# Fitting an antibody to a charged face of a translation initiation factor

Charged side chains are well solvated by water, so a binder that covers them must offer something in exchange. The target here, a translation initiation factor, posed this problem across a group of strands and loops where glutamates and aspartates mingled with lysines, arginines and a few nonpolar residues. The binder was an antibody Fv, numbered here sequentially along each chain.

All structures and outcomes below were computed predictions about the interface, not measurements.

Target sequence: MKKKLISGFPSDIKESIELIEREAQKIVVTTEKRSYGKTVTLISGIEEEVAKGVLKNLKKKLGCGGTYKNGAIELQGDHRDKIKKILVEEGFKEENIEVE

Starting antibody: VH: EVQLQESGPSLVKPSQTLSLTCSVTGDSVTSRHWSWIRKFPGNKLEYMGYISFSGSTDYHPSLKSRISITRDTSKNQYYLQLNSVTTEDTATYYCARHSMPYWGQGTSVTVSS VL: DIVLTQSPATLSVTPGDSVSLSCRASQSVGSHLHWYQQKSHESPRLLIKYATTLESGIPSRFSGSGSGTDFTLSINSVETEDFGMYFCQQRKDTLRTFGGGTKLEIK

Here is the predicted structure of the unmutated complex.
Amino acid sequence: MKKKLISGFPSDIKESIELIEREAQKIVVTTEKRSYGKTVTLISGIEEEVAKGVLKNLKKKLGCGGTYKNGAIELQGDHRDKIKKILVEEGFKEENIEVE
Amino acid sequence: EVQLQESGPSLVKPSQTLSLTCSVTGDSVTSRHWSWIRKFPGNKLEYMGYISFSGSTDYHPSLKSRISITRDTSKNQYYLQLNSVTTEDTATYYCARHSMPYWGQGTSVTVSS
Amino acid sequence: DIVLTQSPATLSVTPGDSVSLSCRASQSVGSHLHWYQQKSHESPRLLIKYATTLESGIPSRFSGSGSGTDFTLSINSVETEDFGMYFCQQRKDTLRTFGGGTKLEIK
Repeated sequence: MKKKLISGFPSDIKESIELIEREAQKIVVTTEKRSYGKTVTLISGIEEEVAKGVLKNLKKKLGCGGTYKNGAIELQGDHRDKIKKILVEEGFKEENIEVE
Repeated sequence: EVQLQESGPSLVKPSQTLSLTCSVTGDSVTSRHWSWIRKFPGNKLEYMGYISFSGSTDYHPSLKSRISITRDTSKNQYYLQLNSVTTEDTATYYCARHSMPYWGQGTSVTVSS
Repeated sequence: DIVLTQSPATLSVTPGDSVSLSCRASQSVGSHLHWYQQKSHESPRLLIKYATTLESGIPSRFSGSGSGTDFTLSINSVETEDFGMYFCQQRKDTLRTFGGGTKLEIK
């Protein structure tokens, strides 16, 4: 059975909306102190539907643990010096990324 | 455009509680960490603490026993309470977004009998 | 606790002089060191972020250098509007700290 490939309009429109949303997303990168003086990096403003893929790539590139909770990506350690470059490679606009 | 505005009393008696409000426009108190800072006579700045976008807080160690930072998301405001004030708490108090290019204009608070 | 030590405490200059202000951290803050100006009766104004990056709208006569523990704010040809207090701030810790400040005053 041929999978009904939508001739581009619904699929192209969805891809365009996702690209616009990714390019328009306001992203904040910050830190939070946890127990025993440990630091986590928090990334907010990434739409939940794309956050899983972004988290997977961040964990791989940074060599750290992480999870998605409370509307934010949480990474073990302080990764503020590297995050902006990685997110720009994912297609987010540098001008929309604020590192605190 | 992000704007912050402090409000509250300019005079507080020793042993009372200092309560200040920061009203935020152009951003959401749930999208950022938000800070309180004060400037003492003599031009020394002290970072007092912040409330995170999730509502958790962290405070300067010297203030932990008597400071509270809270928020009201429906009013887009966050608050400072400082208990048991002394004359050493006389300062100009600022609210600021955690990244700190955006500051309120500051409010002068005198603690005096 | 990260202590920031600014020197000198006061710097008296004539407009047109070039100056350097020092900030030293008690432990490495990497590039997480920021510079503020505060004029009388004004809120602090961010000048330099991440040790070296000029904030939008700040004149190019301001520049920052350094990393780790030793940082410098430079003002090339001081103008009359530059007099006031200068503070460094570390953002290595989520709880920020400020240096004690340098007062730039007219000679």

Each mutant was built from the best design so far, called the template, and compared with it.

## The strands around target Thr31 and Glu98

The light-chain edit p.Thr94Ile, in CDR-L3, gave a much lower predicted affinity. Threonine had rested against target Thr31 and hydrogen-bonded to both its side chain and its backbone. Isoleucine keeps the branched shape but has no hydroxyl, so lost hydrogen bonding was a likely cause, although the mutant could not be placed reliably on the target.

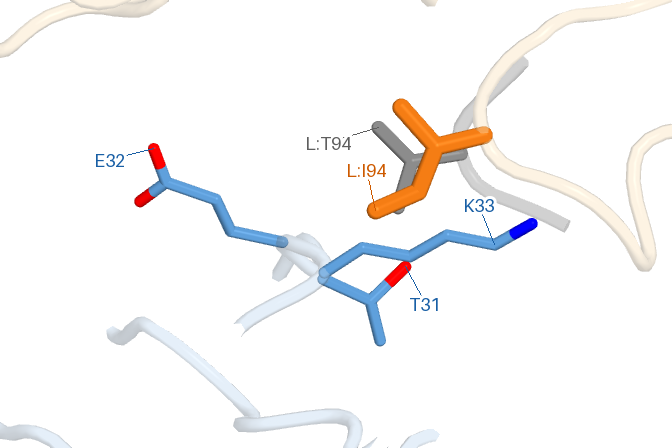
Light-chain p.Thr94Ile near target Thr31, Glu32 and Lys33, with the old side chain in gray, the new one in orange and target residues in blue. In every panel, a dashed line is a polar contact in that particular model; the discussion ignores those that don't recur across predictions.

Together, heavy-chain p.Arg32Lys in CDR-H1 and p.Tyr50His in CDR-H2 were predicted to be very harmful. The arginine had formed a salt bridge with target Glu98 and lain against Val28, while the tyrosine had only grazed target Glu32. No dependable model of the complex emerged, and the loss could not be assigned to either edit.

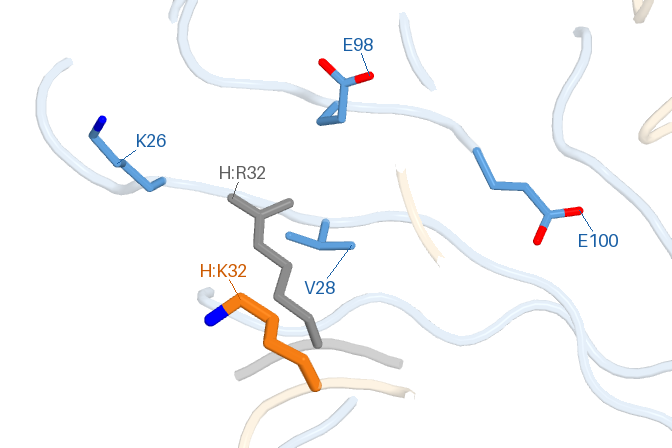
Heavy-chain p.Arg32Lys with target Lys26, Val28, Glu98 and Glu100.

For light-chain p.Tyr50Arg, in CDR-L2, the predicted effect was strongly negative. Tyrosine had covered target Val99 and hydrogen-bonded to its backbone. A flexible, charged side chain was probably a poor substitute for a ring beside this nonpolar residue, but the mutant's binding geometry remained uncertain.

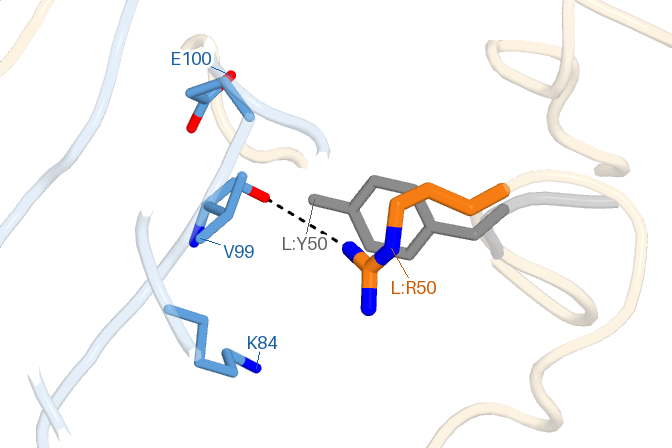
Light-chain p.Tyr50Arg with target Lys84, Val99 and Glu100.

Heavy-chain p.Ser99Asn, in CDR-H3, was predicted to be harmless, leaving the design about level with the template. Like serine, asparagine hydrogen-bonded to target Glu98 and sat against Glu100. Either small polar side chain apparently served, and the template kept its serine.

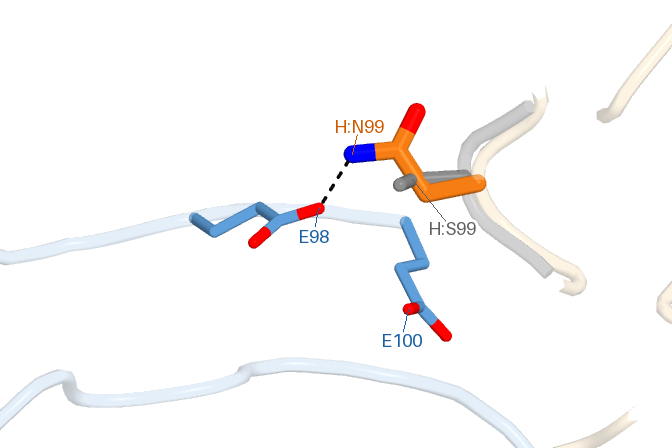
Heavy-chain p.Ser99Asn beside target Glu98 and Glu100.

The heavy-chain p.Arg32Glu mutant was expected to be a far weaker binder. Reversing the charge removed a possible repulsion from nearby target Lys26, but put an acid where arginine had paired with target Glu98. The salt bridge seemed to matter more than the repulsion, though the new contacts could not be modelled with confidence.

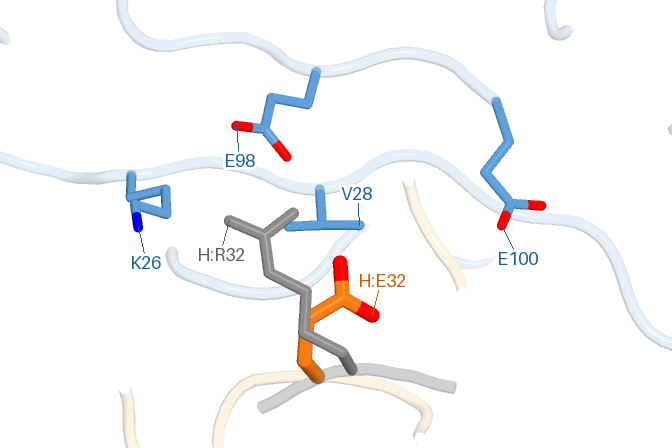
Heavy-chain p.Arg32Glu among target Lys26, Val28, Glu98 and Glu100.

With heavy-chain p.Arg32Asn, predicted affinity was much lower. This mutant also lacked a reliable bound structure. Since asparagine is neutral, an added negative charge was not needed to cause a loss here, which suggested that arginine's own contacts with target Val28 and Glu98 were valuable.

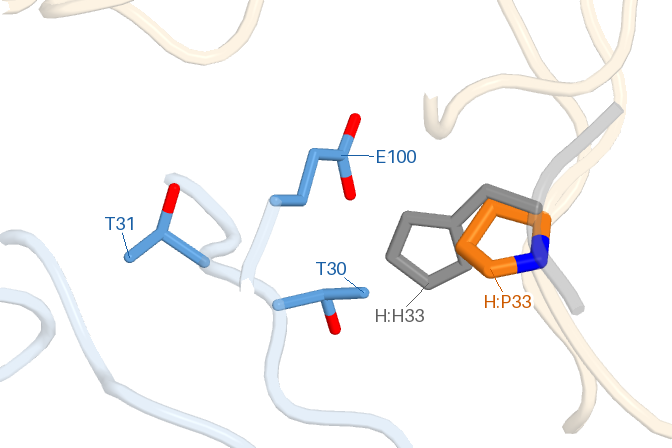
Heavy-chain p.Arg32Asn with target Lys26, Val28, Glu98 and Glu100.

Next along CDR-H1, heavy-chain p.His33Pro had a large negative predicted effect. Histidine had leaned on target Thr30, and proline's contacts could not be established. Proline removes the imidazole ring and restricts the backbone, so it may have cost both the contact and the shape of the loop.

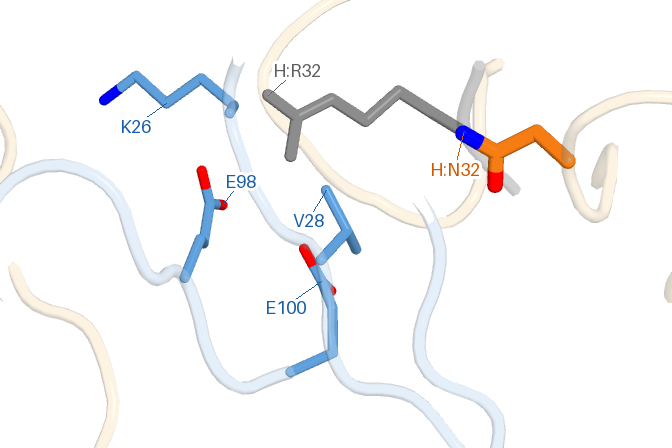
Heavy-chain p.His33Pro near target Thr30, Thr31 and Glu100.

## The heavy-chain loops and the target's Arg80 loop

In CDR-H2, heavy-chain p.Phe53Leu gave a higher predicted affinity, and this mutant became the template. Phenylalanine had touched target Leu42 and Ala72, whereas leucine kept only the contact with Leu42. The smaller nonpolar side chain may have fitted more comfortably, but the contacts alone did not explain the gain.

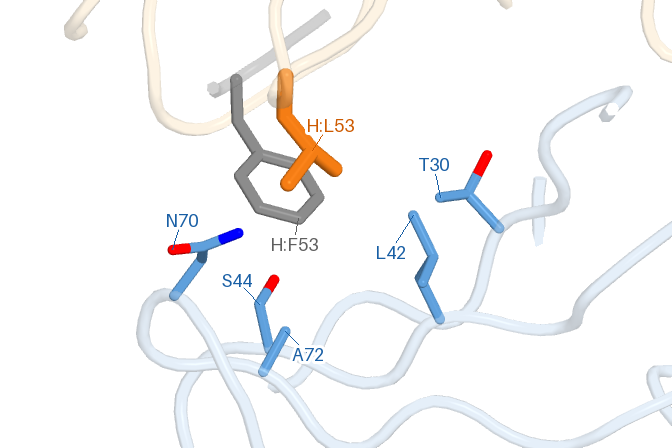
Heavy-chain p.Phe53Leu with target Thr30, Leu42, Ser44, Asn70 and Ala72.

Light-chain p.Lys92Trp, in CDR-L3, was predicted to be severely harmful. Lysine had hydrogen-bonded to target Arg80 through its own backbone, which tryptophan could in principle also do. The bulky indole perhaps crowded the interface or shifted the loop, although the modelled complex was too uncertain to tell.

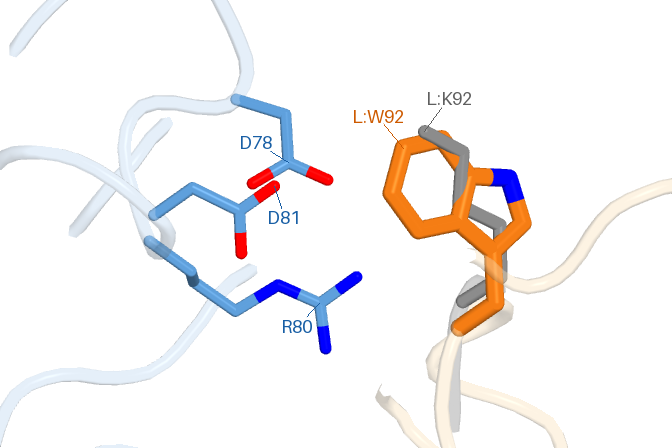
Light-chain p.Lys92Trp near target Asp78, Arg80 and Asp81.

A mutant combining heavy-chain p.Tyr50Asp in CDR-H2 with p.Met100Gln in CDR-H3 was expected to be a weaker binder. Aspartate made no lasting contact where tyrosine had brushed target Lys33. Glutamine pressed against target Glu98 and hydrogen-bonded to it, whereas methionine had hardly reached it. Elsewhere, heavy-chain Arg32 left target Val28, and light-chain Thr94 lost its hydrogen bond to target Thr31. These losses may have outweighed the new bond, but the roles of the two edits could not be separated.

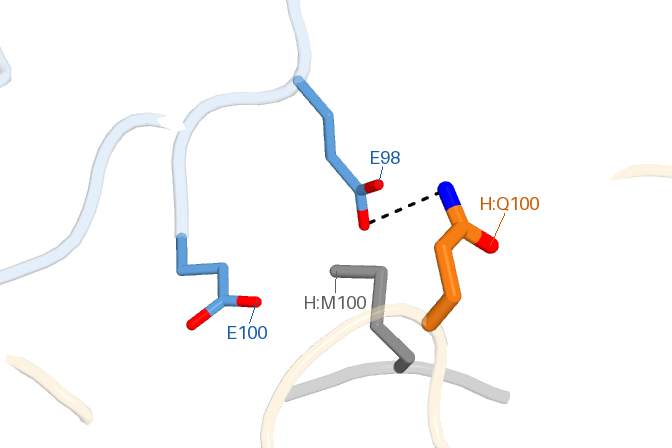
Heavy-chain p.Met100Gln beside target Glu98 and Glu100.

## Around target Glu32 and Ser44

Heavy-chain p.Ser56Asn, in CDR-H2, was predicted to be helpful and was carried forward. Asparagine preserved serine's hydrogen bond to target Glu32 and also settled against that residue. Its larger side chain plausibly added surface contact while still offering a donor to the carboxylate.

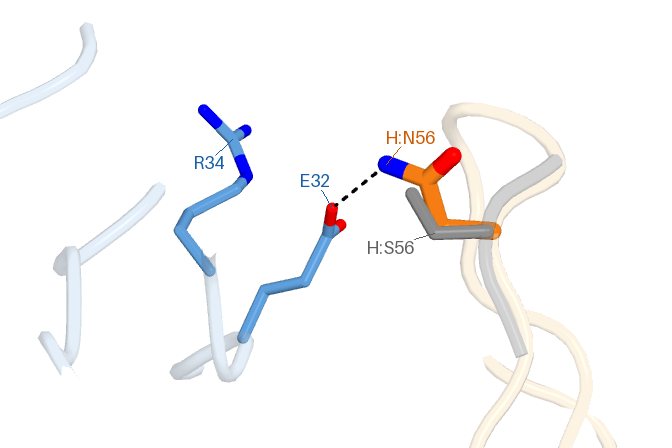
Heavy-chain p.Ser56Asn with target Glu32 and Arg34.

When heavy-chain p.Ser52Thr in CDR-H2 was paired with light-chain p.Ser31Thr in CDR-L1, predicted affinity was far lower. Heavy-chain residue 52 stayed against target Glu32 but no longer hydrogen-bonded to it, while light-chain residue 31 skimmed target Asp81 as before. Heavy-chain Leu53 also parted from target Leu42, and light-chain Thr94 traded its hydrogen bond to target Thr31 for packing. An extra methyl group may have disturbed CDR-H2, although neither edit was tried alone.

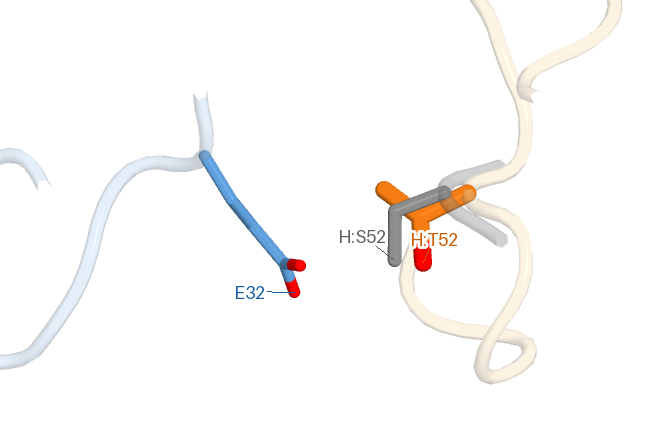
Heavy-chain p.Ser52Thr beside target Glu32.

The predicted effect of heavy-chain p.Ser31Asp, in CDR-H1, was negative. Serine and aspartate alike made only glancing contact with target Ser44, and light-chain Thr94 gained packing against target Thr31. These contacts did not account for the decline.

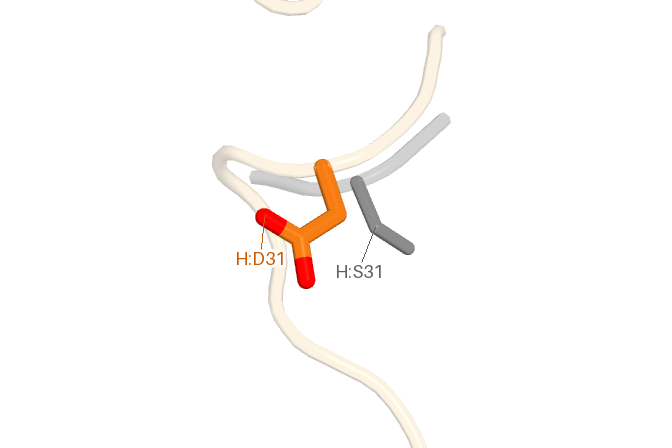
Heavy-chain p.Ser31Asp, with no target residue near enough to be drawn.

## Around target Glu98, Val99 and Glu100

Light-chain p.Tyr50Ser yielded what was expected to be a weaker binder. The short serine scarcely reached target Val99 and lost the hydrogen bond to its backbone. Light-chain Lys49 and heavy-chain Met100 gained contacts with target Glu98, but heavy-chain Arg32 lost its hold on target Val28 and the salt bridges it made in this template with Glu98 and Glu100. The ring may therefore have helped to position the wider interface.

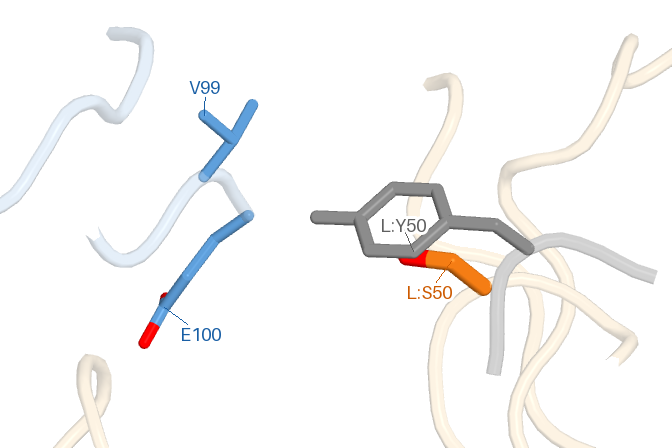
Light-chain p.Tyr50Ser near target Val99 and Glu100.

Heavy-chain p.Ser54Thr in CDR-H2 and light-chain p.Tyr50Trp together had a positive predicted effect, and both entered the template. Threonine retained serine's hydrogen bond to target Glu32 and added packing there. Tryptophan lay against target Val99 without tyrosine's hydrogen bond to the backbone, and light-chain Thr94 gained packing against target Thr31. A closer fit probably contributed, but neither edit could be credited individually.

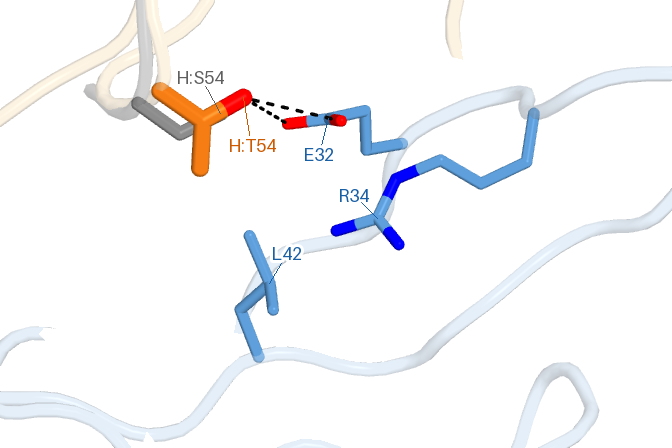
Heavy-chain p.Ser54Thr with target Glu32, Arg34 and Leu42.

Farther along CDR-L2, light-chain p.Glu55Leu was predicted to be harmful. Neither side chain touched the target consistently, yet heavy-chain His98 lost its contact with target Glu100. The glutamate may have acted indirectly, by supporting the arrangement of the antibody's own loops.

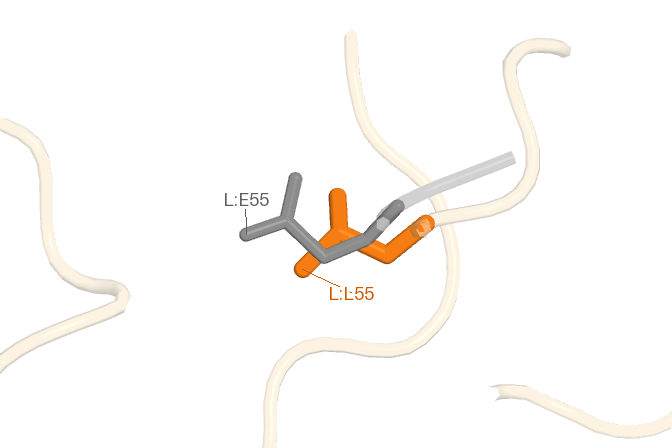
Light-chain p.Glu55Leu, with no target residue close enough to appear.

Made on its own, heavy-chain p.Arg32Lys gave a much lower predicted affinity. Arginine had packed against target Val28 and bridged to Glu98 and Glu100, whereas lysine only brushed Val28 and formed neither salt bridge. Heavy-chain His98 lost its packing against target Glu100, and heavy-chain Ser99 its hydrogen bond to target Glu98. New bonds from light-chain Trp50 and Arg96 to target Val99 and Glu100, respectively, did not compensate. Positive charge alone thus seemed insufficient without arginine's reach and broad guanidinium group.

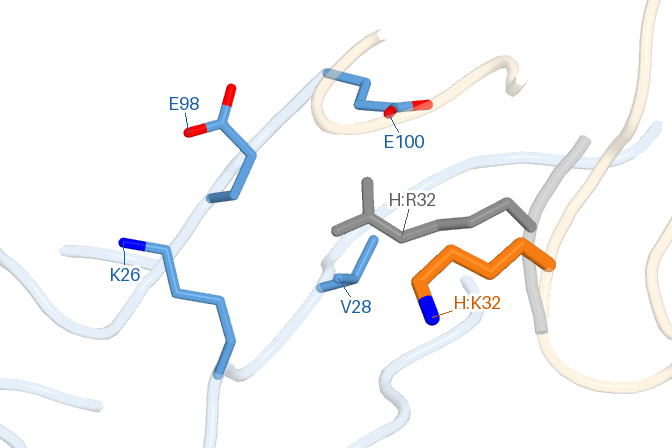
Heavy-chain p.Arg32Lys among target Lys26, Val28, Glu98 and Glu100.

## The interface as a whole

The best design carried heavy-chain p.Phe53Leu, p.Ser54Thr and p.Ser56Asn together with light-chain p.Tyr50Trp. Its predicted affinity was much higher than that of the starting antibody, and its interface was modelled with confidence.

Final antibody: VH: EVQLQESGPSLVKPSQTLSLTCSVTGDSVTSRHWSWIRKFPGNKLEYMGYISLTGNTDYHPSLKSRISITRDTSKNQYYLQLNSVTTEDTATYYCARHSMPYWGQGTSVTVSS VL: DIVLTQSPATLSVTPGDSVSLSCRASQSVGSHLHWYQQKSHESPRLLIKWATTLESGIPSRFSGSGSGTDFTLSINSVETEDFGMYFCQQRKDTLRTFGGGTKLEIK

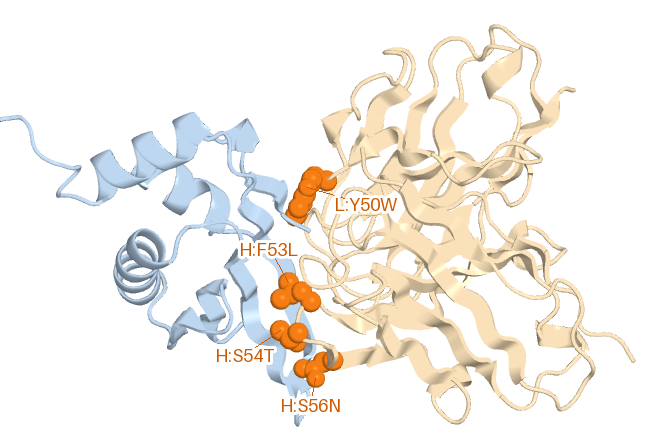
The final complex, with the target in pale blue, the antibody in pale orange and the side chains that differ from the start as orange spheres.

The predictions favored arginine at heavy-chain position 32, facing target Val28, Glu98 and Glu100, with a small polar residue, serine or asparagine, at heavy-chain position 99. Around target Glu32 they favored neutral hydrogen-bond donors, namely heavy-chain Ser52, Thr54 and Asn56, while heavy-chain Leu53 met target Leu42. On the light chain they favored an aromatic ring at position 50 against target Val99 and a hydroxyl at position 94 for target Thr31. Heavy-chain His33 engaged target Thr30 and Thr31, and light-chain His32 and the backbone of light-chain Arg91 and Lys92 held the target loop bearing Arg80 and Asp81.

The predictions argued against replacing heavy-chain Arg32, even with lysine, and against proline at heavy-chain position 33, a bulky ring at light-chain position 92, or removal of the ring or hydroxyl at light-chain positions 50 and 94, respectively. They also disfavored aspartate at heavy-chain position 31 and leucine at light-chain position 55, so even positions with little or no target contact could not be assumed free to change.